Scientist: How does a binder grip a sheet of strands where small polar side chains lie among scattered greasy ones? That is the problem posed by this DUF4352 domain-containing protein from Mesonia.

The target sequence is: MKKLVYLFLGLSLVFVSCSKDDDGGDGGSAAEGQLKATVDGNSFSSMEIATTAVEQTAGGMTTILIQGSNVDGKGISITISGFDGVGTYDLGGGANIYSTAIYTEANINDPMNSKTWVAPYDETVAGKVKISEKTDAKIKGTFSFKAKDEENGTFKEISSGSFNVSF

The starting minibinder, which lays two helices across the site, is: MDLKELIKKSNKKKLKSFKEYQQKSGGDTPSRSELIKFNKEHHKYNLLITLKPKLENGEEEGEEKKKKKKKKKKKKKK

Structure prediction before any mutation:
């Protein structure tokens, strides 16, 4: 029978953890002025004129907000609270409620029917943002998260996210 | 004001409101539900102005700026 196959599968899992994932080494695949991702398996790409970043430093804390949207009223917004350089920032985890990511589907013809999914939505880590480059002029990075629509309990999986955005 | 600058202005205002919230609470953590509502309404607003920029794209703000130029100063040539 197939008992040896099960043993080899277990060993394979151990080796996978030894490699460095390089998903954030070069800041992802987004072009200048673009934020892109996969939303529940569907491609999302922002339009350049609706893709921006802003930064505020107050009381020794730096907050960065990156946003991109398209003509269909779909958009992604990412807030990093406590930015301190290149690195990985968790969305959620315990008392961490200020670093957030949002996916929204606005309905221009019926604004009350607009839908929003937010991360974090509980005490667990809902995702991450990896910043690979930050200057006074631009920010580059990657992201992924799972978000919840609190009104109806549905979820969205945002994967393969990247941005290359000017301030 | 173009669309990108309008969105930046909205987002900067959000960041200032968020900081004010933290300072007013005196160290109290806002509830997750309050933060979700705040973030949701702001992001929905930003997307709606992307689709219909006339709501905020300078019709009323442009008139405010025109009113602020109240003083024409004679050029002093010295």
């Amino acid at each position: 029978m197939k008992k040896l196959v099960y043993l080899f599968l277990g060993l394979s899992l151990v080796f996978v953890s030894c490699s460095k994932d390089d998903d954030g080494g070069d800041g992802g695949s987004a072009a200048e002025g673009q934020l892109k991702a996969t939303v529940d398996g569907n491609s999302f790409s922002s339009m350049e004129i609706a893709t921006t970043a802003v930064e505020q430093t107050a009381g020794g804390m730096t907050t960065i907000l990156i946003q991109g949207s398209n003509v269909d009223g779909k958009g992604i917004s990412i807030t990093i609270s406590g930015f301190d350089g290149v690195g990985t920032y968790d969305l959620g985890g315990g008392a961490n409620i200020y670093s957030t990511a949002i996916y929204t589907e606005a309905n221009i013809n019926d604004p009350m029917n607009s839908k929003t999914w937010v991360a974090p939505y509980d005490e667990t880590v809902a995702g991450k943002v990896k910043i690979s480059e930050k200057t006074d002029a631009k920010i580059k990075g990657t992201f992924s998260f799972k978000a919840k629509d609190e009104e109806n309990g549905t979820f969205k999986e945002i994967s393969s996210g990247s941005f290359n955005v000017s301030f | 004001m173009d669309l990108k600058e309008l969105i930046k202005k909205s987002n900067k205002k959000k960041l200032k409101s968020f900081k004010e919230y933290q300072q007013k609470s005196g160290g109290d953590t806002p509830s997750r539900s309050e933060l979700i509502k705040f973030n949701k309404e702001h992001h929905k607003y930003n997307l709606l102005i992307t689709l219909k920029p006339k709501l905020e794209n300078g019709e009323e703000e442009g008139e405010e700026k025109k009113k602020k130029k109240k003083k024409k100063k004679k050029k002093k040539k010295k």

Colleague: It has to cover the greasy patches while satisfying the polar groups it buries. All the complexes here are modeled, so every binding outcome is a prediction, not a measurement.

Scientist: Take His43Phe with Leu51Ala, in the binder's second helix. His43 hydrogen-bonds to target Thr104, and Leu51 touches target Val71, Gly73 and Ile108.

Colleague: The pair is predicted to be harmful, so the start remains the parent. Phe43 fills the same site without the hydrogen bond, and Ala51 reaches only Ile108. Either loss could matter.

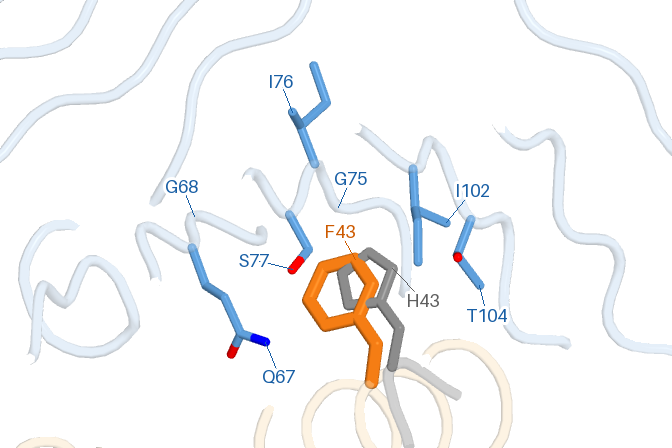
His43Phe, with the old side chain gray, the new one orange, and target residues including Ile102 and Thr104 blue. In every panel, a dashed line is a polar contact in that particular model; the description keeps to bonds found in a majority of the models.

Scientist: What about Lys14Gln, Gln22Arg and Leu47Val? In the first helix, Lys14 grazes target Leu65 and Gln22 meets target Tyr98. In the second, Leu47 covers target Lys74, Gly75, Thr104 and Ala106.

Colleague: This design is predicted to bind better and becomes the parent. Gln14 has no lasting contact, Arg22 keeps Tyr98, and Val47 trades Gly75 for target Gly73. Valine may fit more neatly, but the credit can't be divided.

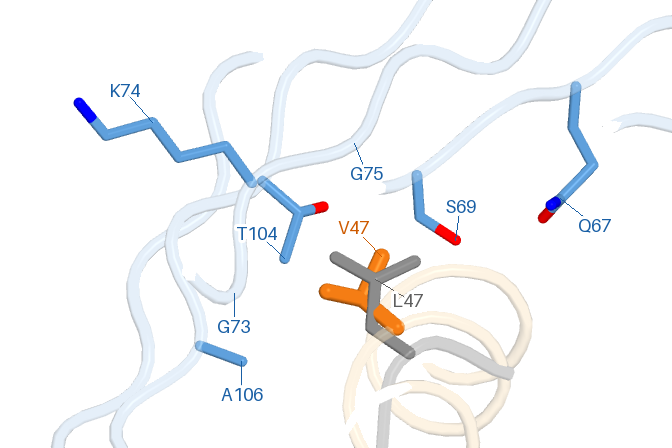
Leu47Val beside target Gly73, Lys74, Thr104 and Ala106.

Scientist: And Leu15Asn, Arg32Asp and Leu48Ser? Leu15 touches target Thr63 and Leu65, Arg32 target Asp122 and Glu123, and Leu48 target Ala106 and Pro111.

Colleague: They are predicted to be very harmful, and no reliable binding arrangement emerges. Losing two greasy side chains and putting an acid beside acids are plausible causes.

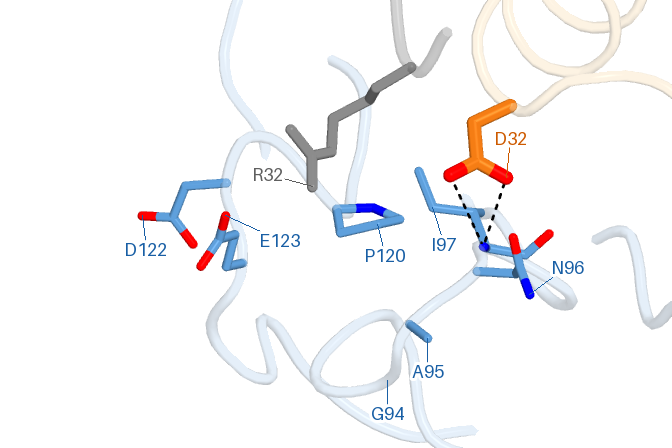
Arg32Asp near target Asp122 and Glu123.

Scientist: Suppose we combine Leu35Ile and Leu48Phe. Leu35, in the second helix, rests on target Ile97 and Tyr98, and Leu48 on target Ala106 and Pro111.

Colleague: Predicted binding is far worse, with the binder's placement uncertain. Phenylalanine may be too bulky there, though this pair doesn't isolate it.

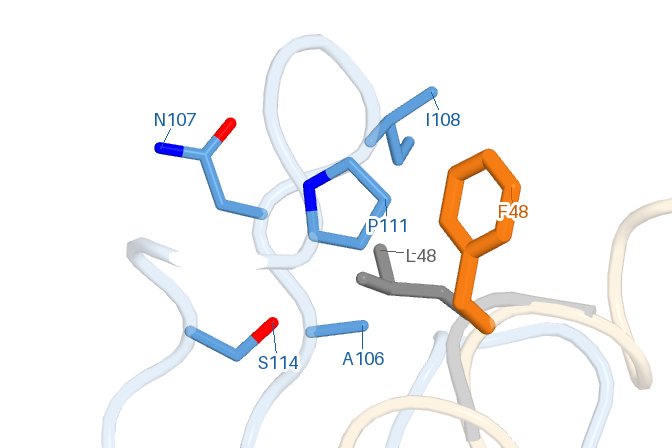
Leu48Phe near target Ala106, Ile108 and Pro111.

Scientist: How do Arg22Glu, His43Phe and Pro53Ala fare? Arg22 touches target Tyr98, His43 bonds to target Thr104, and Pro53, in the third helix, has no regular partner.

Colleague: The design is predicted to bind far worse. It finds no convincing position on the target, so contacts can't identify the cause.

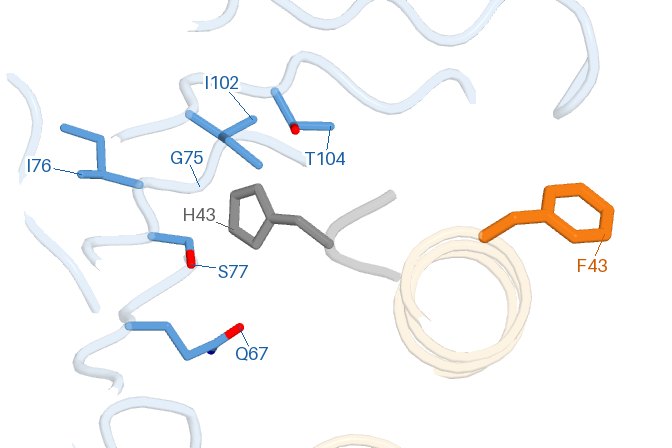
His43Phe overlaid on the parent's pose, near target Ser77, Ile102 and Thr104.

Scientist: Consider Lys16Glu and Lys40Ala. Lys16 brushes target Gln56, while Lys40 lies against target Thr116 and Val118.

Colleague: Together they are predicted to be helpful, and both carry forward. Glu16 hydrogen-bonds to Gln56, and Ala40 keeps Thr116. The new bond may contribute, as may reduced repulsion among the binder's many lysines.

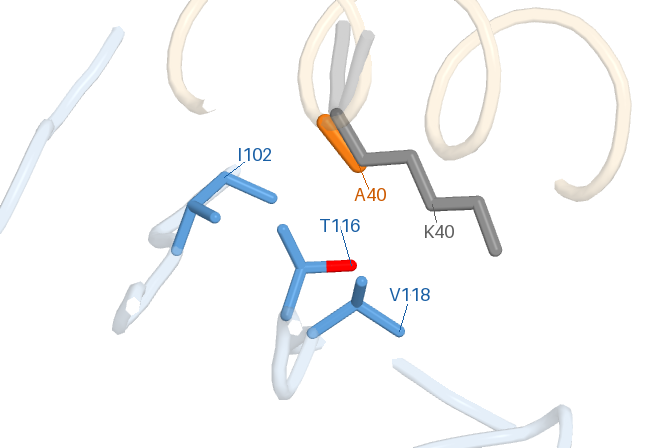
Lys40Ala beside target Ile102, Thr116 and Val118.

Scientist: What does Phe18Tyr do? In this parent, Phe18 on the first helix makes no persistent target contact.

Colleague: The design is predicted to bind better and is the new parent. Tyr18 meets target Thr79 and Tyr98. A ring with a hydroxyl probably suits this partly polar patch.

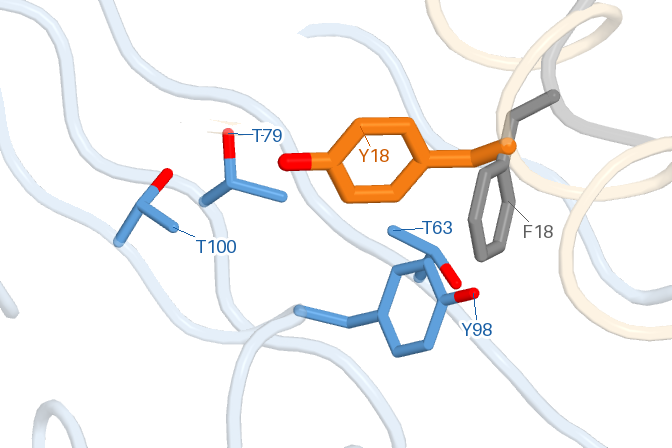
Phe18Tyr among target Thr63, Thr79 and Tyr98.

Scientist: And Leu35Tyr, where leucine touches target Ile97 and Tyr98?

Colleague: That is predicted to be harmful. Tyr35 trades Ile97 for target Thr100, and binder Tyr18 loses target Thr79. The larger ring may disturb the neighboring packing.

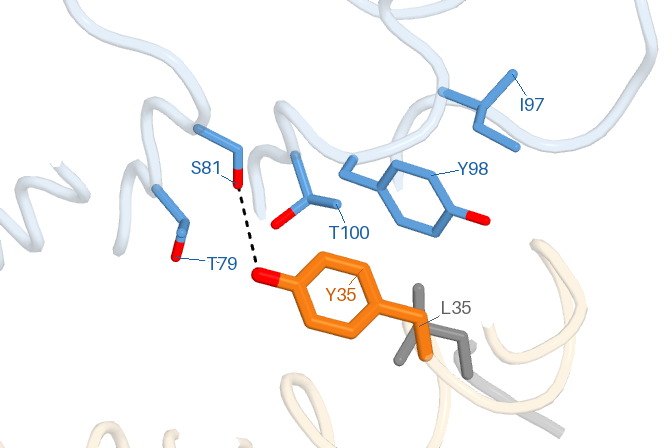
Leu35Tyr near target Ile97, Tyr98 and Thr100.

Scientist: What of Val47Leu with Thr50Trp? Val47 sits against target Gly73, Lys74, Thr104 and Ala106, and Thr50 hydrogen-bonds to target Ser69.

Colleague: The prediction is much worse binding, without a dependable pose. Leucine was accommodated in the start, so I suspect tryptophan, which adds bulk and removes the hydroxyl, but the two aren't separated.

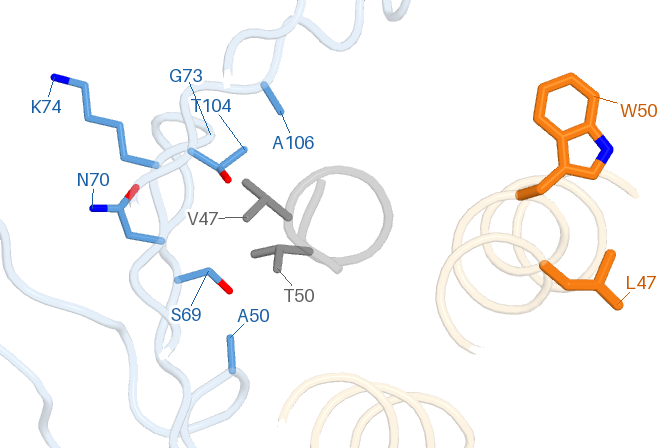
Thr50Trp and Val47Leu overlaid on the parent's pose, near target Ser69, Asn70 and Lys74.

Scientist: Take Gln14Arg alone. Gln14 now leans on target Leu65.

Colleague: It is predicted to be very harmful, leaving no trustworthy contacts to read. A long, charged side chain may sit poorly beside that leucine.

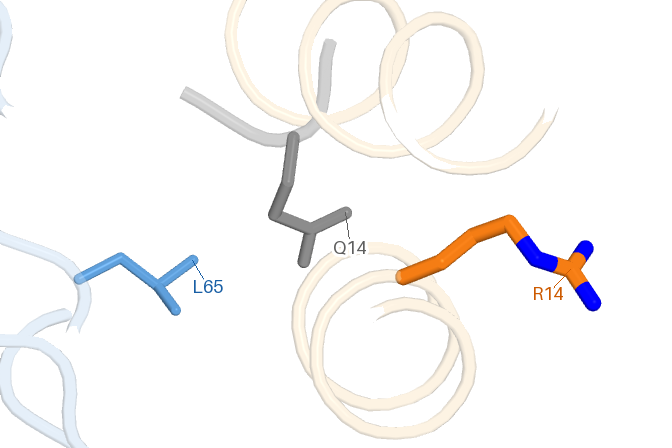
Gln14Arg overlaid on the parent's pose, beside target Leu65.

Scientist: What about Leu35Ile by itself, at the contact with target Ile97 and Tyr98?

Colleague: This substitution is predicted to be helpful and joins the parent. Ile35 keeps both partners, while binder Tyr18 gains target Thr63 and binder Ile36 gains target Thr100. Different branching may settle the local packing. It also points to Leu48Phe as the likelier problem in the earlier pair.

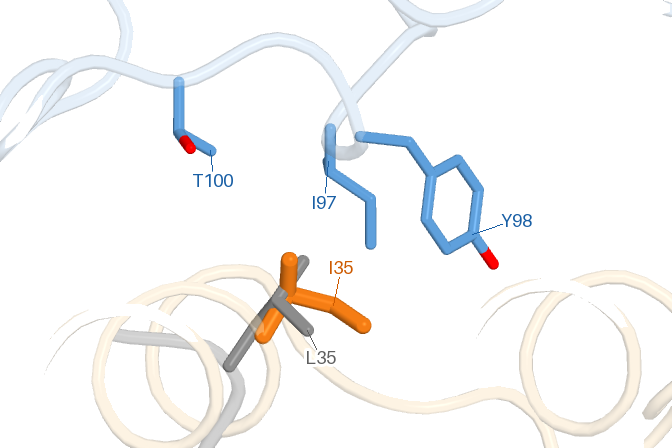
Leu35Ile beside target Ile97, Tyr98 and Thr100.

Scientist: How about Ser10Leu, His43Phe and Asn46Gln? Ser10 has no stable contact, while His43 and Asn46 hydrogen-bond to target Thr104 and Gln67, respectively.

Colleague: The design is predicted to bind far worse. Leu10 finds no partner, Phe43 loses the bond, and Gln46 only skims Gln67. The missing hydrogen bonds are a likely cost.

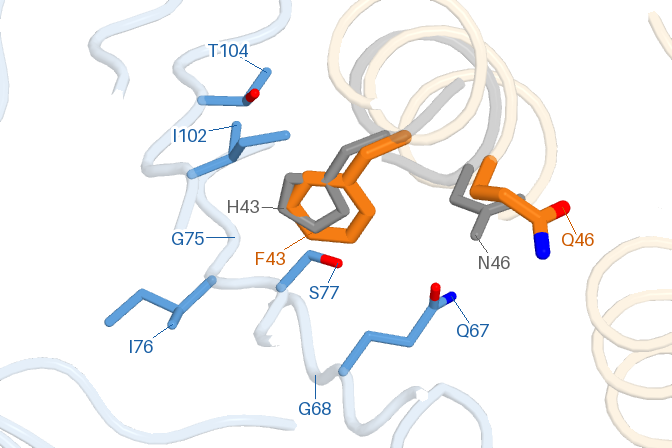
His43Phe and Asn46Gln near target Gln67, Ser77 and Thr104.

Scientist: And His43Phe alone? Besides bonding to target Thr104, histidine touches target Gln67, Gly75, Ile76, Ser77 and Ile102.

Colleague: Even alone, it is predicted to be very harmful. Phenylalanine touches all those residues but cannot make the bond. That suggests this spot needs a polar ring, and filling the space isn't enough.

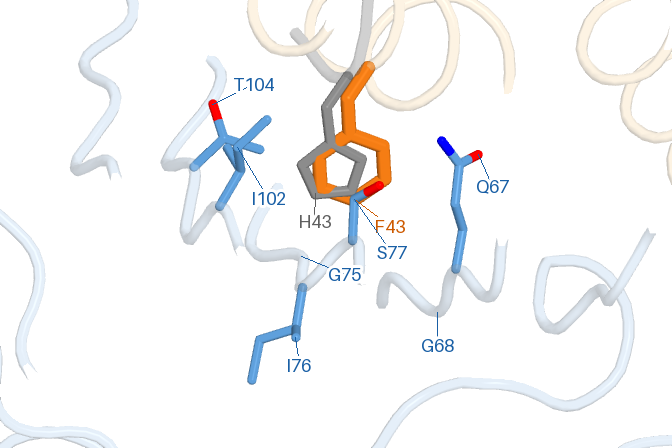
His43Phe among target Gln67, Ser77, Ile102 and Thr104.

Scientist: Consider Arg22Val, Ile35Tyr and His43Trp. Arg22 now touches target Met61 and Tyr98 and bonds to target Thr63. Ile35 meets target Ile97 and Tyr98, and His43 bonds to target Thr104.

Colleague: Predicted binding is far worse. Trp43 keeps the bond, and Tyr35 bonds to target Ser81 and the Tyr98 backbone, but it leaves Ile97, and Val22 disengages. Hydrogen bonds apparently can't offset the lost contacts or added bulk.

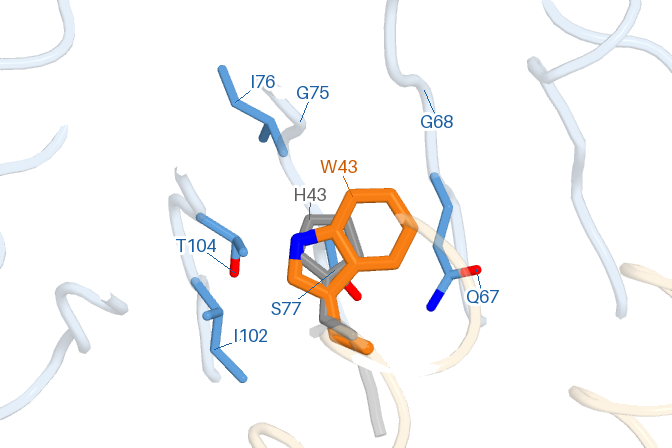
His43Trp among target Gln67, Gly68, Ile102 and Thr104.

Scientist: What happens with Lys19Val? Lys19 reaches from the first helix to target Ala58.

Colleague: It is predicted to be very harmful. Valine hardly reaches Ala58, the binder's Glu16 side chain loses its bond to target Gln56, and binder Arg22 leaves target Met61. Length may matter here, and valine also tends to destabilize helices.

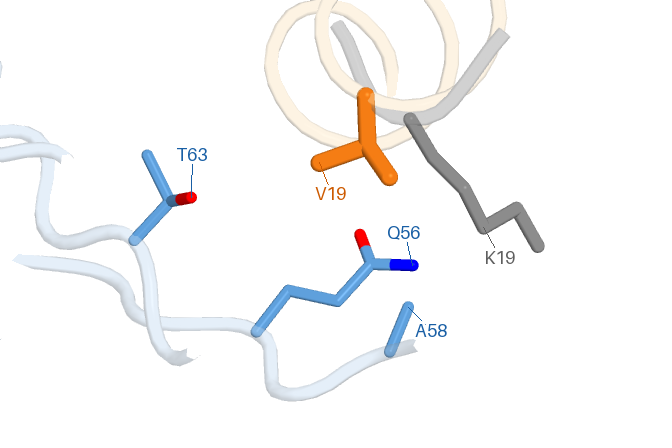
Lys19Val near target Gln56, Ala58 and Thr63.

Scientist: And Ser17Trp, where serine has no consistent target contact?

Colleague: The design is predicted to bind much worse. Trp17 has no partner either, but neighboring Tyr18 loses target Thr63, Thr79 and a bond to the target's Tyr98 backbone. The damage seems indirect.

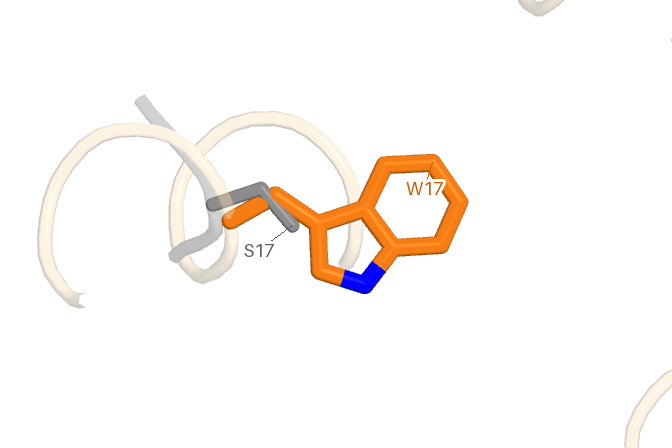
Ser17Trp, with no target residue close enough to draw.

Scientist: What about Asn39Asp and Lys52Asp? Asn39, in the second helix, bonds to target Thr100 and touches target Ile102. Lys52, in the following loop, touches target Ile108.

Colleague: They are predicted to be harmful. Both aspartates keep those contacts, but binder Tyr18 loses target Thr79 and Tyr98. Partly burying a charge at position 39 may be costly, though neither substitution is isolated.

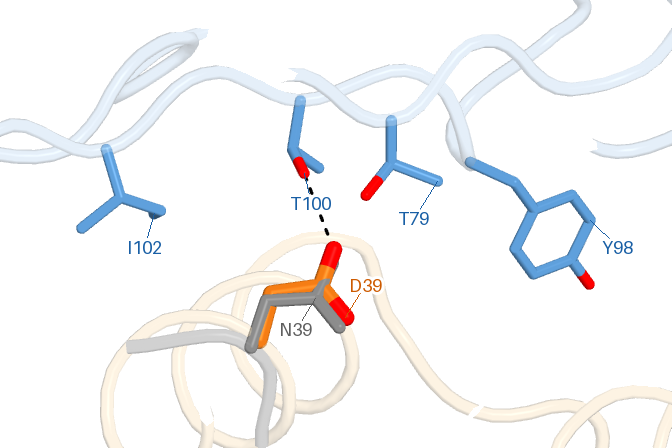
Asn39Asp near target Thr79, Tyr98, Thr100 and Ile102.

Scientist: Which design comes out best overall?

Colleague: The one carrying Lys14Gln, Lys16Glu, Phe18Tyr, Gln22Arg, Leu35Ile, Lys40Ala and Leu47Val. It is predicted to bind far better than the start, with a confidently modeled interface.

Its sequence is: MDLKELIKKSNKKQLESYKEYRQKSGGDTPSRSEIIKFNAEHHKYNVLITLKPKLENGEEEGEEKKKKKKKKKKKKKK

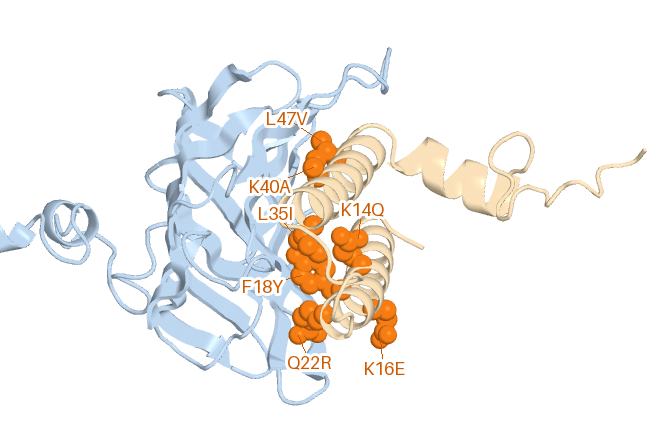
The final complex, with the target pale blue, the binder pale orange and side chains that differ from the start as orange spheres.

Scientist: So what does this target want from a binder?

Colleague: The predictions most clearly favor rings that can hydrogen-bond, with binder His43 at target Thr104 and binder Tyr18 at target Tyr98. They also favor isoleucine at binder position 35, against target Ile97 and Tyr98, and lysine's reach at 19.

With less certainty, because the substitutions came in groups, they favor leucines at binder positions 15, 48 and 51, compact residues at 40 and 47, arginines at 22 and 32, and hydrogen bonds from Glu16, Asn39, Asn46 and Thr50. They argue against phenylalanine at 43, tyrosine at 35, arginine at 14, valine at 19 and tryptophan at 17, even though that position has no lasting contact with the target.